# Substitutions in a minibinder against Rhodococcus Cas2

The target was the CRISPR-associated endoribonuclease Cas2 from Rhodococcus.

Target sequence: MTYAIAMYDIASNRRRARVSDLLLDFGPRVQQSVFELDVTHDRDLETLRSNIANLIDLSEDQVRLYQLPPATRPIILGSHTLQERIPYLIL

Starting binder: GKRRRELRKEIERLFAQAQADRKRYHAAKARKRPDRKAMARLKRSMGRKMYKLLAAVEEMLADPKLGPLMRRVQRHYLEVVEANIKEVEA

The predicted pose of the binder on its target:
């Protein structure tokens, strides 16, 4: 089990939505265009790269994937919750 | 896996539907004469969705292949769902 970060700059709203939907199977959105990902044997980074390449326009879009050491821990400043855009709310 | 993706989509759908119920509940409450029948119906509808969410989140957490980042997300969802069940049953 390793971790990765995906960061993207995608011009089309439709392509951006498809990429984010794919990334949500791997981990949470932590910023607008940044995901932290669980990388496993059956969901490895090369498979992810290939699937992303099929969803984006290589002339307009960019996606960066960084594999991280297993013990990596973020330093987080500001309010946050690791969540996949969650509602939450109580009556 | 395929089942985890199905559960994720179901969880997203249920939260969206519960949020819509909540918006309608507050609209009914905000009328000059609050619509108590609609409020009660919407509260029950939200409760049913919270119990469906509980089952889906628990199934997700029971999957040993769920990665640690997604497991943390599901534990957060569980806390949210449990708090909302208390609220709709109060």

Everything said here about structures and binding comes from computational prediction rather than measurement.

## Helix 1 and its neighbors

In the modelled complex, the R4Y/M46V variant bound about as favorably as the starting design and was not kept. Binder R4 had sat near the target's like-charged R43, whereas tyrosine hydrogen-bonded to the backbone of target L24 and rested against D25. On helix 2, the shorter valine hardly reached target L91, so a gain and a loss may have canceled.

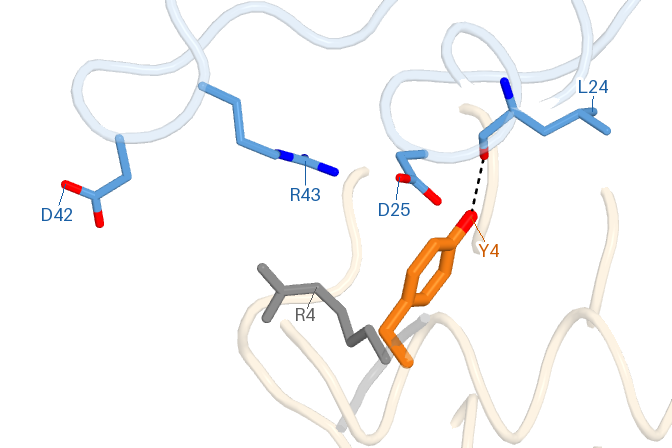
R4Y near target L24, D25 and R43, with the old side chain gray, the new one orange and target residues blue. Each close-up shows one of several predicted models, with close polar atoms joined by dashes; a bond that most other predictions lack is treated as absent in the text.

The R22Q/E82R variant was predicted to be a much stronger binder and became the best design so far. Glutamine kept arginine's contact with target L89 and added a hydrogen bond to the I90 backbone, which binder H26 now also engaged. Position 82 made no steady contact either way, so better pairing with the target's C-terminal tail was the likelier explanation.

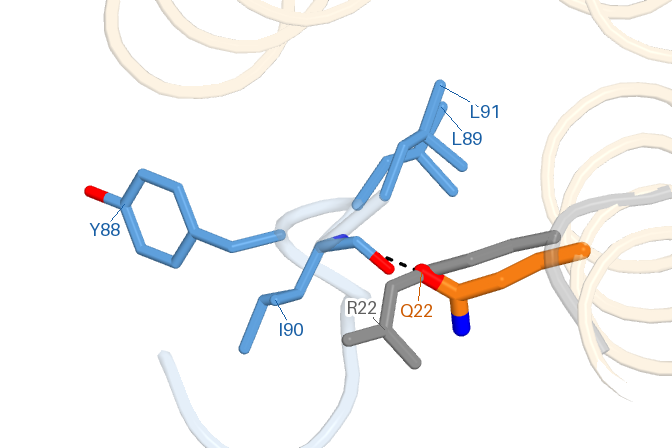
R22Q beside target Y88, L89, I90 and L91.

## Helix 3 and the target's tail

After L53A and R72Q, the binder was predicted to bind more tightly, and both were carried forward. Position 53 on helix 2 had no steady target contact before or after, and glutamine gave up arginine's faint contact with target L82. Binder E87 gained contact with target I90, but the contacts did not clearly explain the improvement.

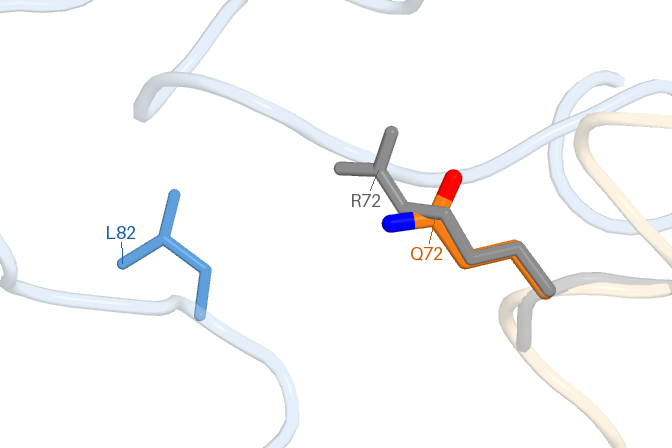
R72Q near target L82.

The E12D/M70S variant was computed to bind far less favorably and was dropped. Binder M70 had lain against target F26 and G27 and made a backbone hydrogen bond to D38; serine only grazed that area. The shorter aspartate on helix 1 lost the salt bridge to target R85. Losing methionine's nonpolar bulk plausibly loosened the site.

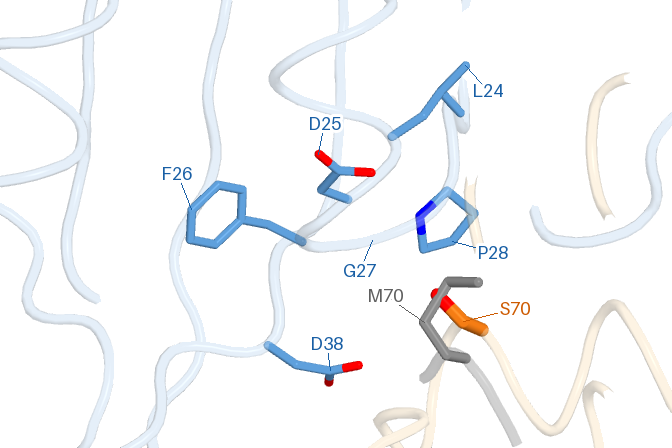
M70S beside target F26, G27, P28 and D38.

The V80H/E87S variant was a weaker predicted binder and was set aside. Histidine kept valine's contacts with target I86 and Y88 and added a hydrogen bond to the I86 backbone. Serine, however, lost glutamate's packing against target I90 and L91 and its hydrogen bond to L91, suggesting it was too small to cover the tail's end.

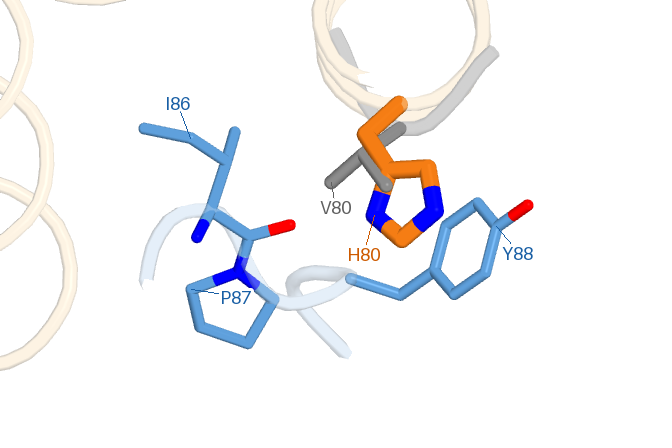
V80H beside target I86, P87 and Y88.

After Y25M and N84L, binding was expected to be much looser, and neither stayed. Binder N84 had hydrogen-bonded to the backbone of target P87 and L89, which leucine's side chain cannot do, although it touched L89 and L91. On helix 1, methionine scarcely reached target L91, where tyrosine had packed. Either loss could have unsettled the tail.

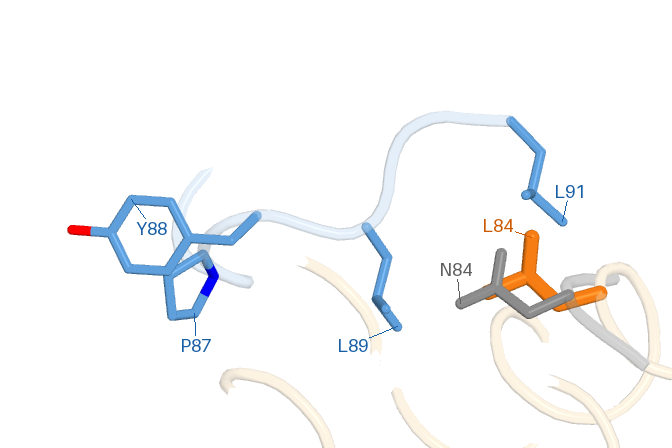
N84L beside target P87, Y88, L89 and L91.

## The acidic patch and the flanks of the tail

In simulations, R8Y/G67K was predicted to bind far less favorably than the best design so far and was discarded. Binder R8 on helix 1 had formed salt bridges with target D21 and D25 and hydrogen-bonded to the D21 backbone. The pose shifted, putting tyrosine against target F26, G27 and P28. The new loop lysine paired with target D38, apparently without compensating.

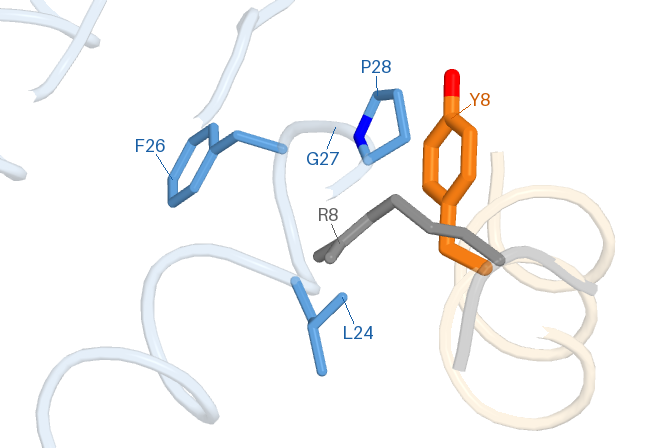
R8Y with target L24, F26, G27 and P28, the old binder laid onto the new pose.

The R8H/N84H/E87D variant was modelled as a much weaker binder and was not kept. Histidine at 8 retained only the contact with target L24. Histidine at 84 still hydrogen-bonded to target P87 but no longer to L89, and the shorter aspartate just brushed the tail. With several losses together, no single substitution could be blamed.

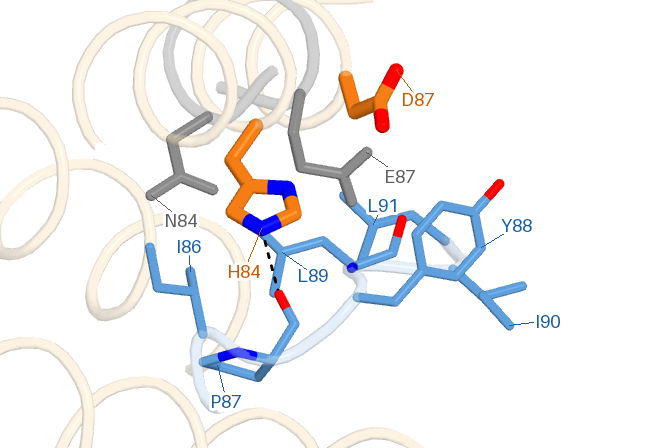
N84H and E87D along target I86 through L91.

After R8F, H26F and V80M, the binder was expected to bind far more loosely, so these were dropped too. Phenylalanine at 8 touched target L24 but had no charge to offer the aspartates. Phenylalanine at 26 touched target I90 but lost histidine's hydrogen bond to it. Methionine preserved valine's contacts, making the lost polar interactions the likelier cause.

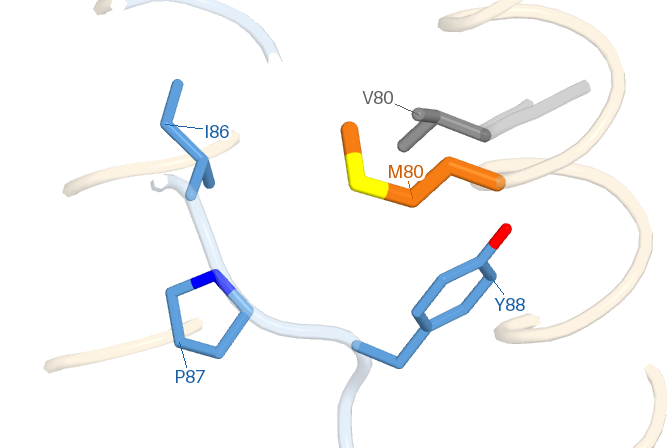
V80M beside target I86, P87 and Y88.

The R5M/F15Y/N84S variant was computed to bind less favorably and went no further. Methionine lost binder R5's salt bridge to target D25, while tyrosine met target I86 and P87 as phenylalanine had. Serine kept the hydrogen bond to target L89 but not to P87, probably because it was shorter than asparagine.

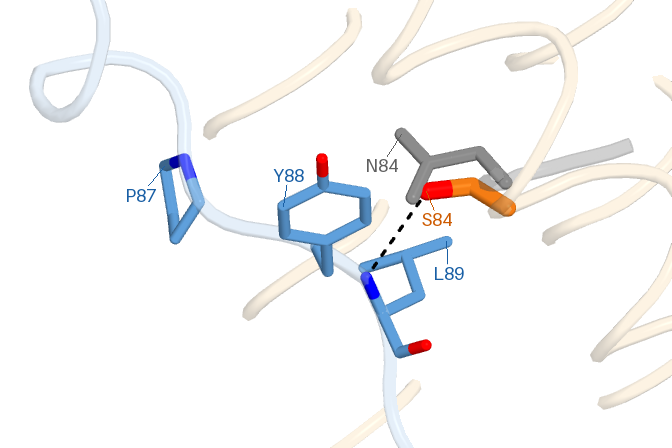
N84S beside target P87, Y88 and L89.

The Q22W/V80E variant was predicted to be a far weaker binder and was rejected. No reliable bound arrangement emerged, so its contacts could not be read. Tryptophan might have crowded the tail, or glutamate might have put a costly charge against target I86 and Y88, where valine had sat.

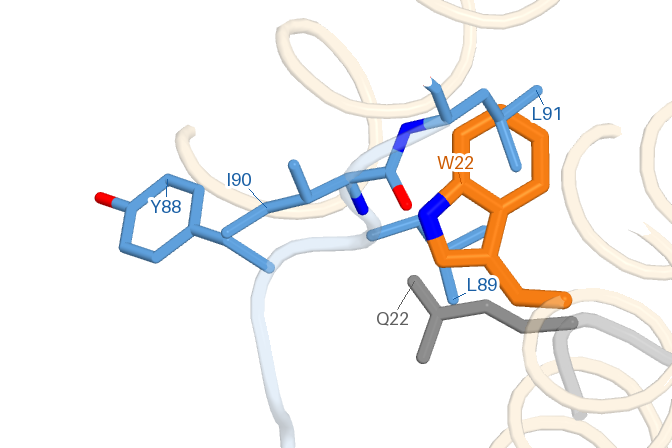
Q22W near target Y88 through L91, the variant laid onto the earlier design's pose.

After E12S, F15M and E79K, predicted binding was looser, and the best design so far stood. Serine lost the salt bridge to target R85, but also escaped the like charge of D21. Methionine kept phenylalanine's contacts with target I86 and P87, and position 79 remained marginal to target Y88. These contacts offered no clear cause.

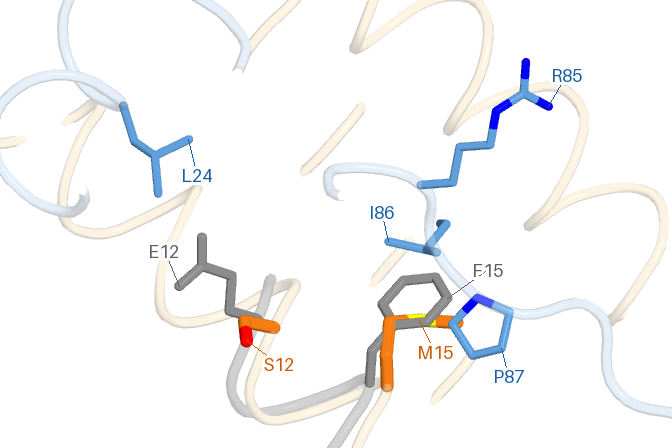
F15M and E12S near target L24, R85, I86 and P87.

In the modelled complex, E12W/Q22W bound about as favorably as the best design so far and was not adopted. Tryptophan at 12 traded the salt bridge for packing against target L24 and R85. Tryptophan at 22 retained both the contact with target L89 and the hydrogen bond to I90. That tolerance suggested V80E had been the main problem in Q22W/V80E.

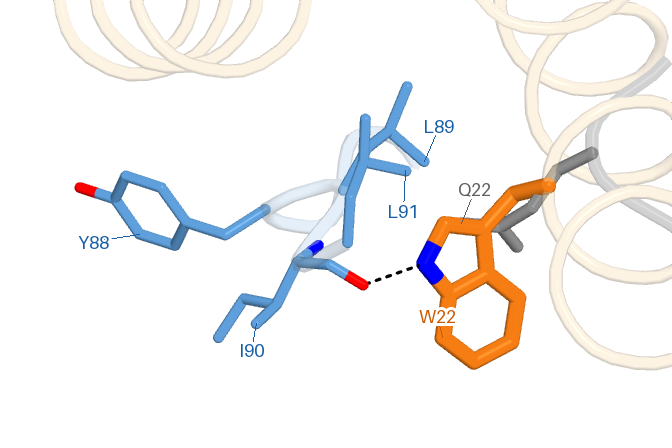
Q22W beside target Y88, L89, I90 and L91.

## The two ends of helix 3 and the aspartates

The R33P/Q74Y/E87V variant was a stronger predicted binder and became the best design so far. Valine kept contact with target L91 while giving up glutamate's hydrogen bond to it and contact with I90. A nonpolar side chain may suit that leucine. Positions 33, in a loop, and 74 made no steady target contact, but could have contributed through the binder's fold.

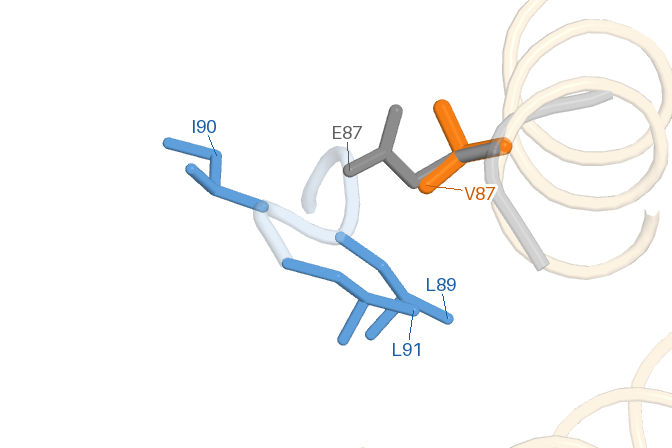
E87V beside target L89, I90 and L91.

After Q22L and L69M, the binder was expected to bind much more loosely, and neither was retained. Methionine reproduced binder L69's contacts with target Y3, P28, E36, L37 and D38. Leucine at 22 still touched target L89 but lost the hydrogen bond to I90. Since glutamine and tryptophan could both donate that bond, its loss was the leading suspect.

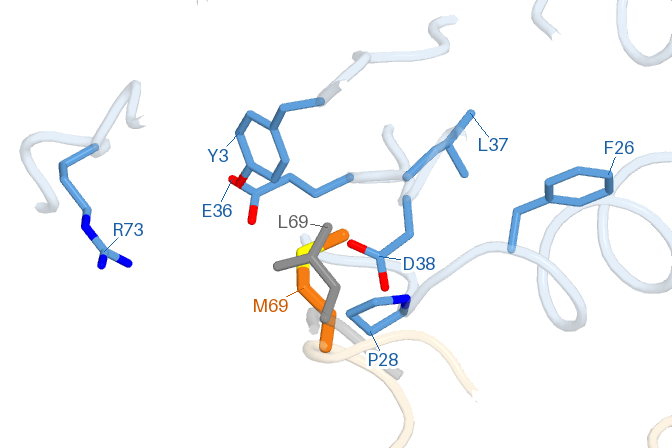
L69M among target Y3, P28, E36, L37 and D38.

In simulations, the L69N/H76F variant was predicted to bind less favorably and was set aside. Asparagine added a hydrogen bond to target D38 but lost leucine's contacts with Y3, E36 and L37, suggesting a poor exchange for nonpolar packing. Phenylalanine also gave up binder H76's hydrogen bond to target E84.

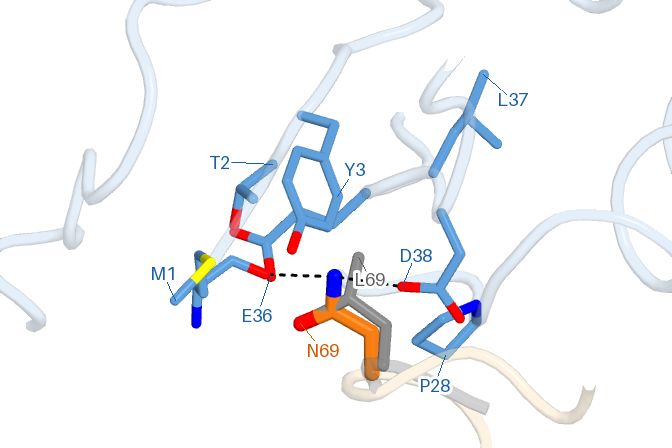
L69N near target Y3, P28, E36, L37 and D38.

The R8S/K9S variant was predicted to be a much weaker binder and was dropped. Neither serine made steady target contact, so R8's salt bridges to target D21 and D25 and K9's to D21 disappeared. Binder R5 also lost its pairing with D21. This acidic patch appeared to need long, positive side chains.

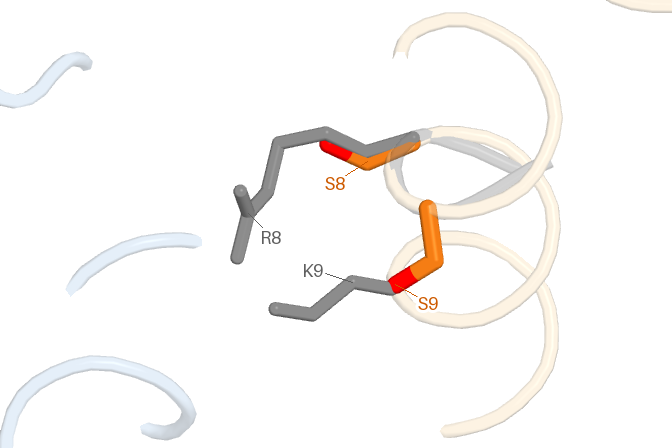
R8S and K9S, the old binder laid onto the new pose, with no target residue close enough to draw.

After N84W and V87I, computed binding was far looser, and neither was kept. Tryptophan hydrogen-bonded to target P87 but not L89, while isoleucine touched both L89 and L91. Binder A18, M46 and M50 all lost contact with target L89, suggesting that the added bulk had displaced the tail.

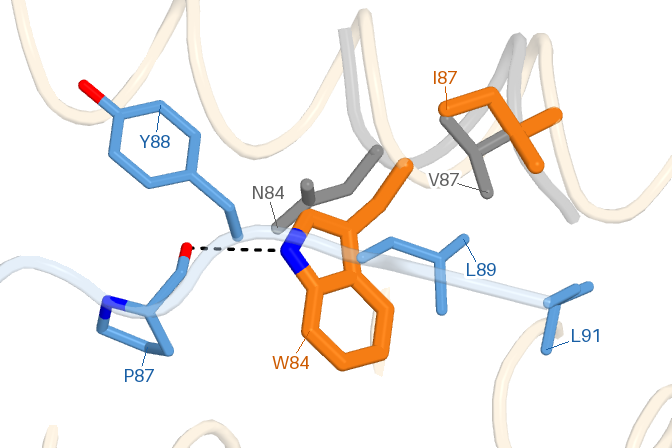
N84W and V87I beside target P87, Y88, L89 and L91.

## What this target wants from a binder

The best design overall carried R22Q, R33P, L53A, R72Q, Q74Y, E82R and E87V. It was predicted to bind far better than the start, with a confidently modelled interface.

Final binder: GKRRRELRKEIERLFAQAQADQKRYHAAKARKPPDRKAMARLKRSMGRKMYKALAAVEEMLADPKLGPLMRQVYRHYLEVVRANIKVVEA

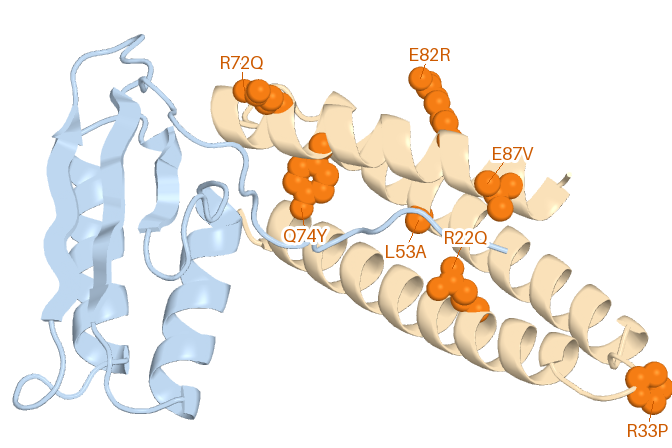
The final complex, with the target pale blue, the binder pale orange and side chains that differ from the start as orange spheres.

The predictions favored holding the target's tail, I86 through L91, by both its backbone and its side chains. That meant hydrogen-bond donors at binder positions 22 and 26 and asparagine at 84, surrounded by nonpolar surface from F15, Y25, M46, V80 and V87.

They also favored binder R5, R8 and K9 facing target D21 and D25, and hydrophobic L69 and M70 near target Y3, F26, P28 and D38. Position 12 seemed more accommodating.

Every variant replacing R8 or N84 fared worse in the predictions. Other things to avoid were a negative charge at 80, leucine at 22, small polar residues at 69 or 70, and serine or aspartate at 87. Because substitutions were always tested in combination, these preferences for individual positions remain inferences.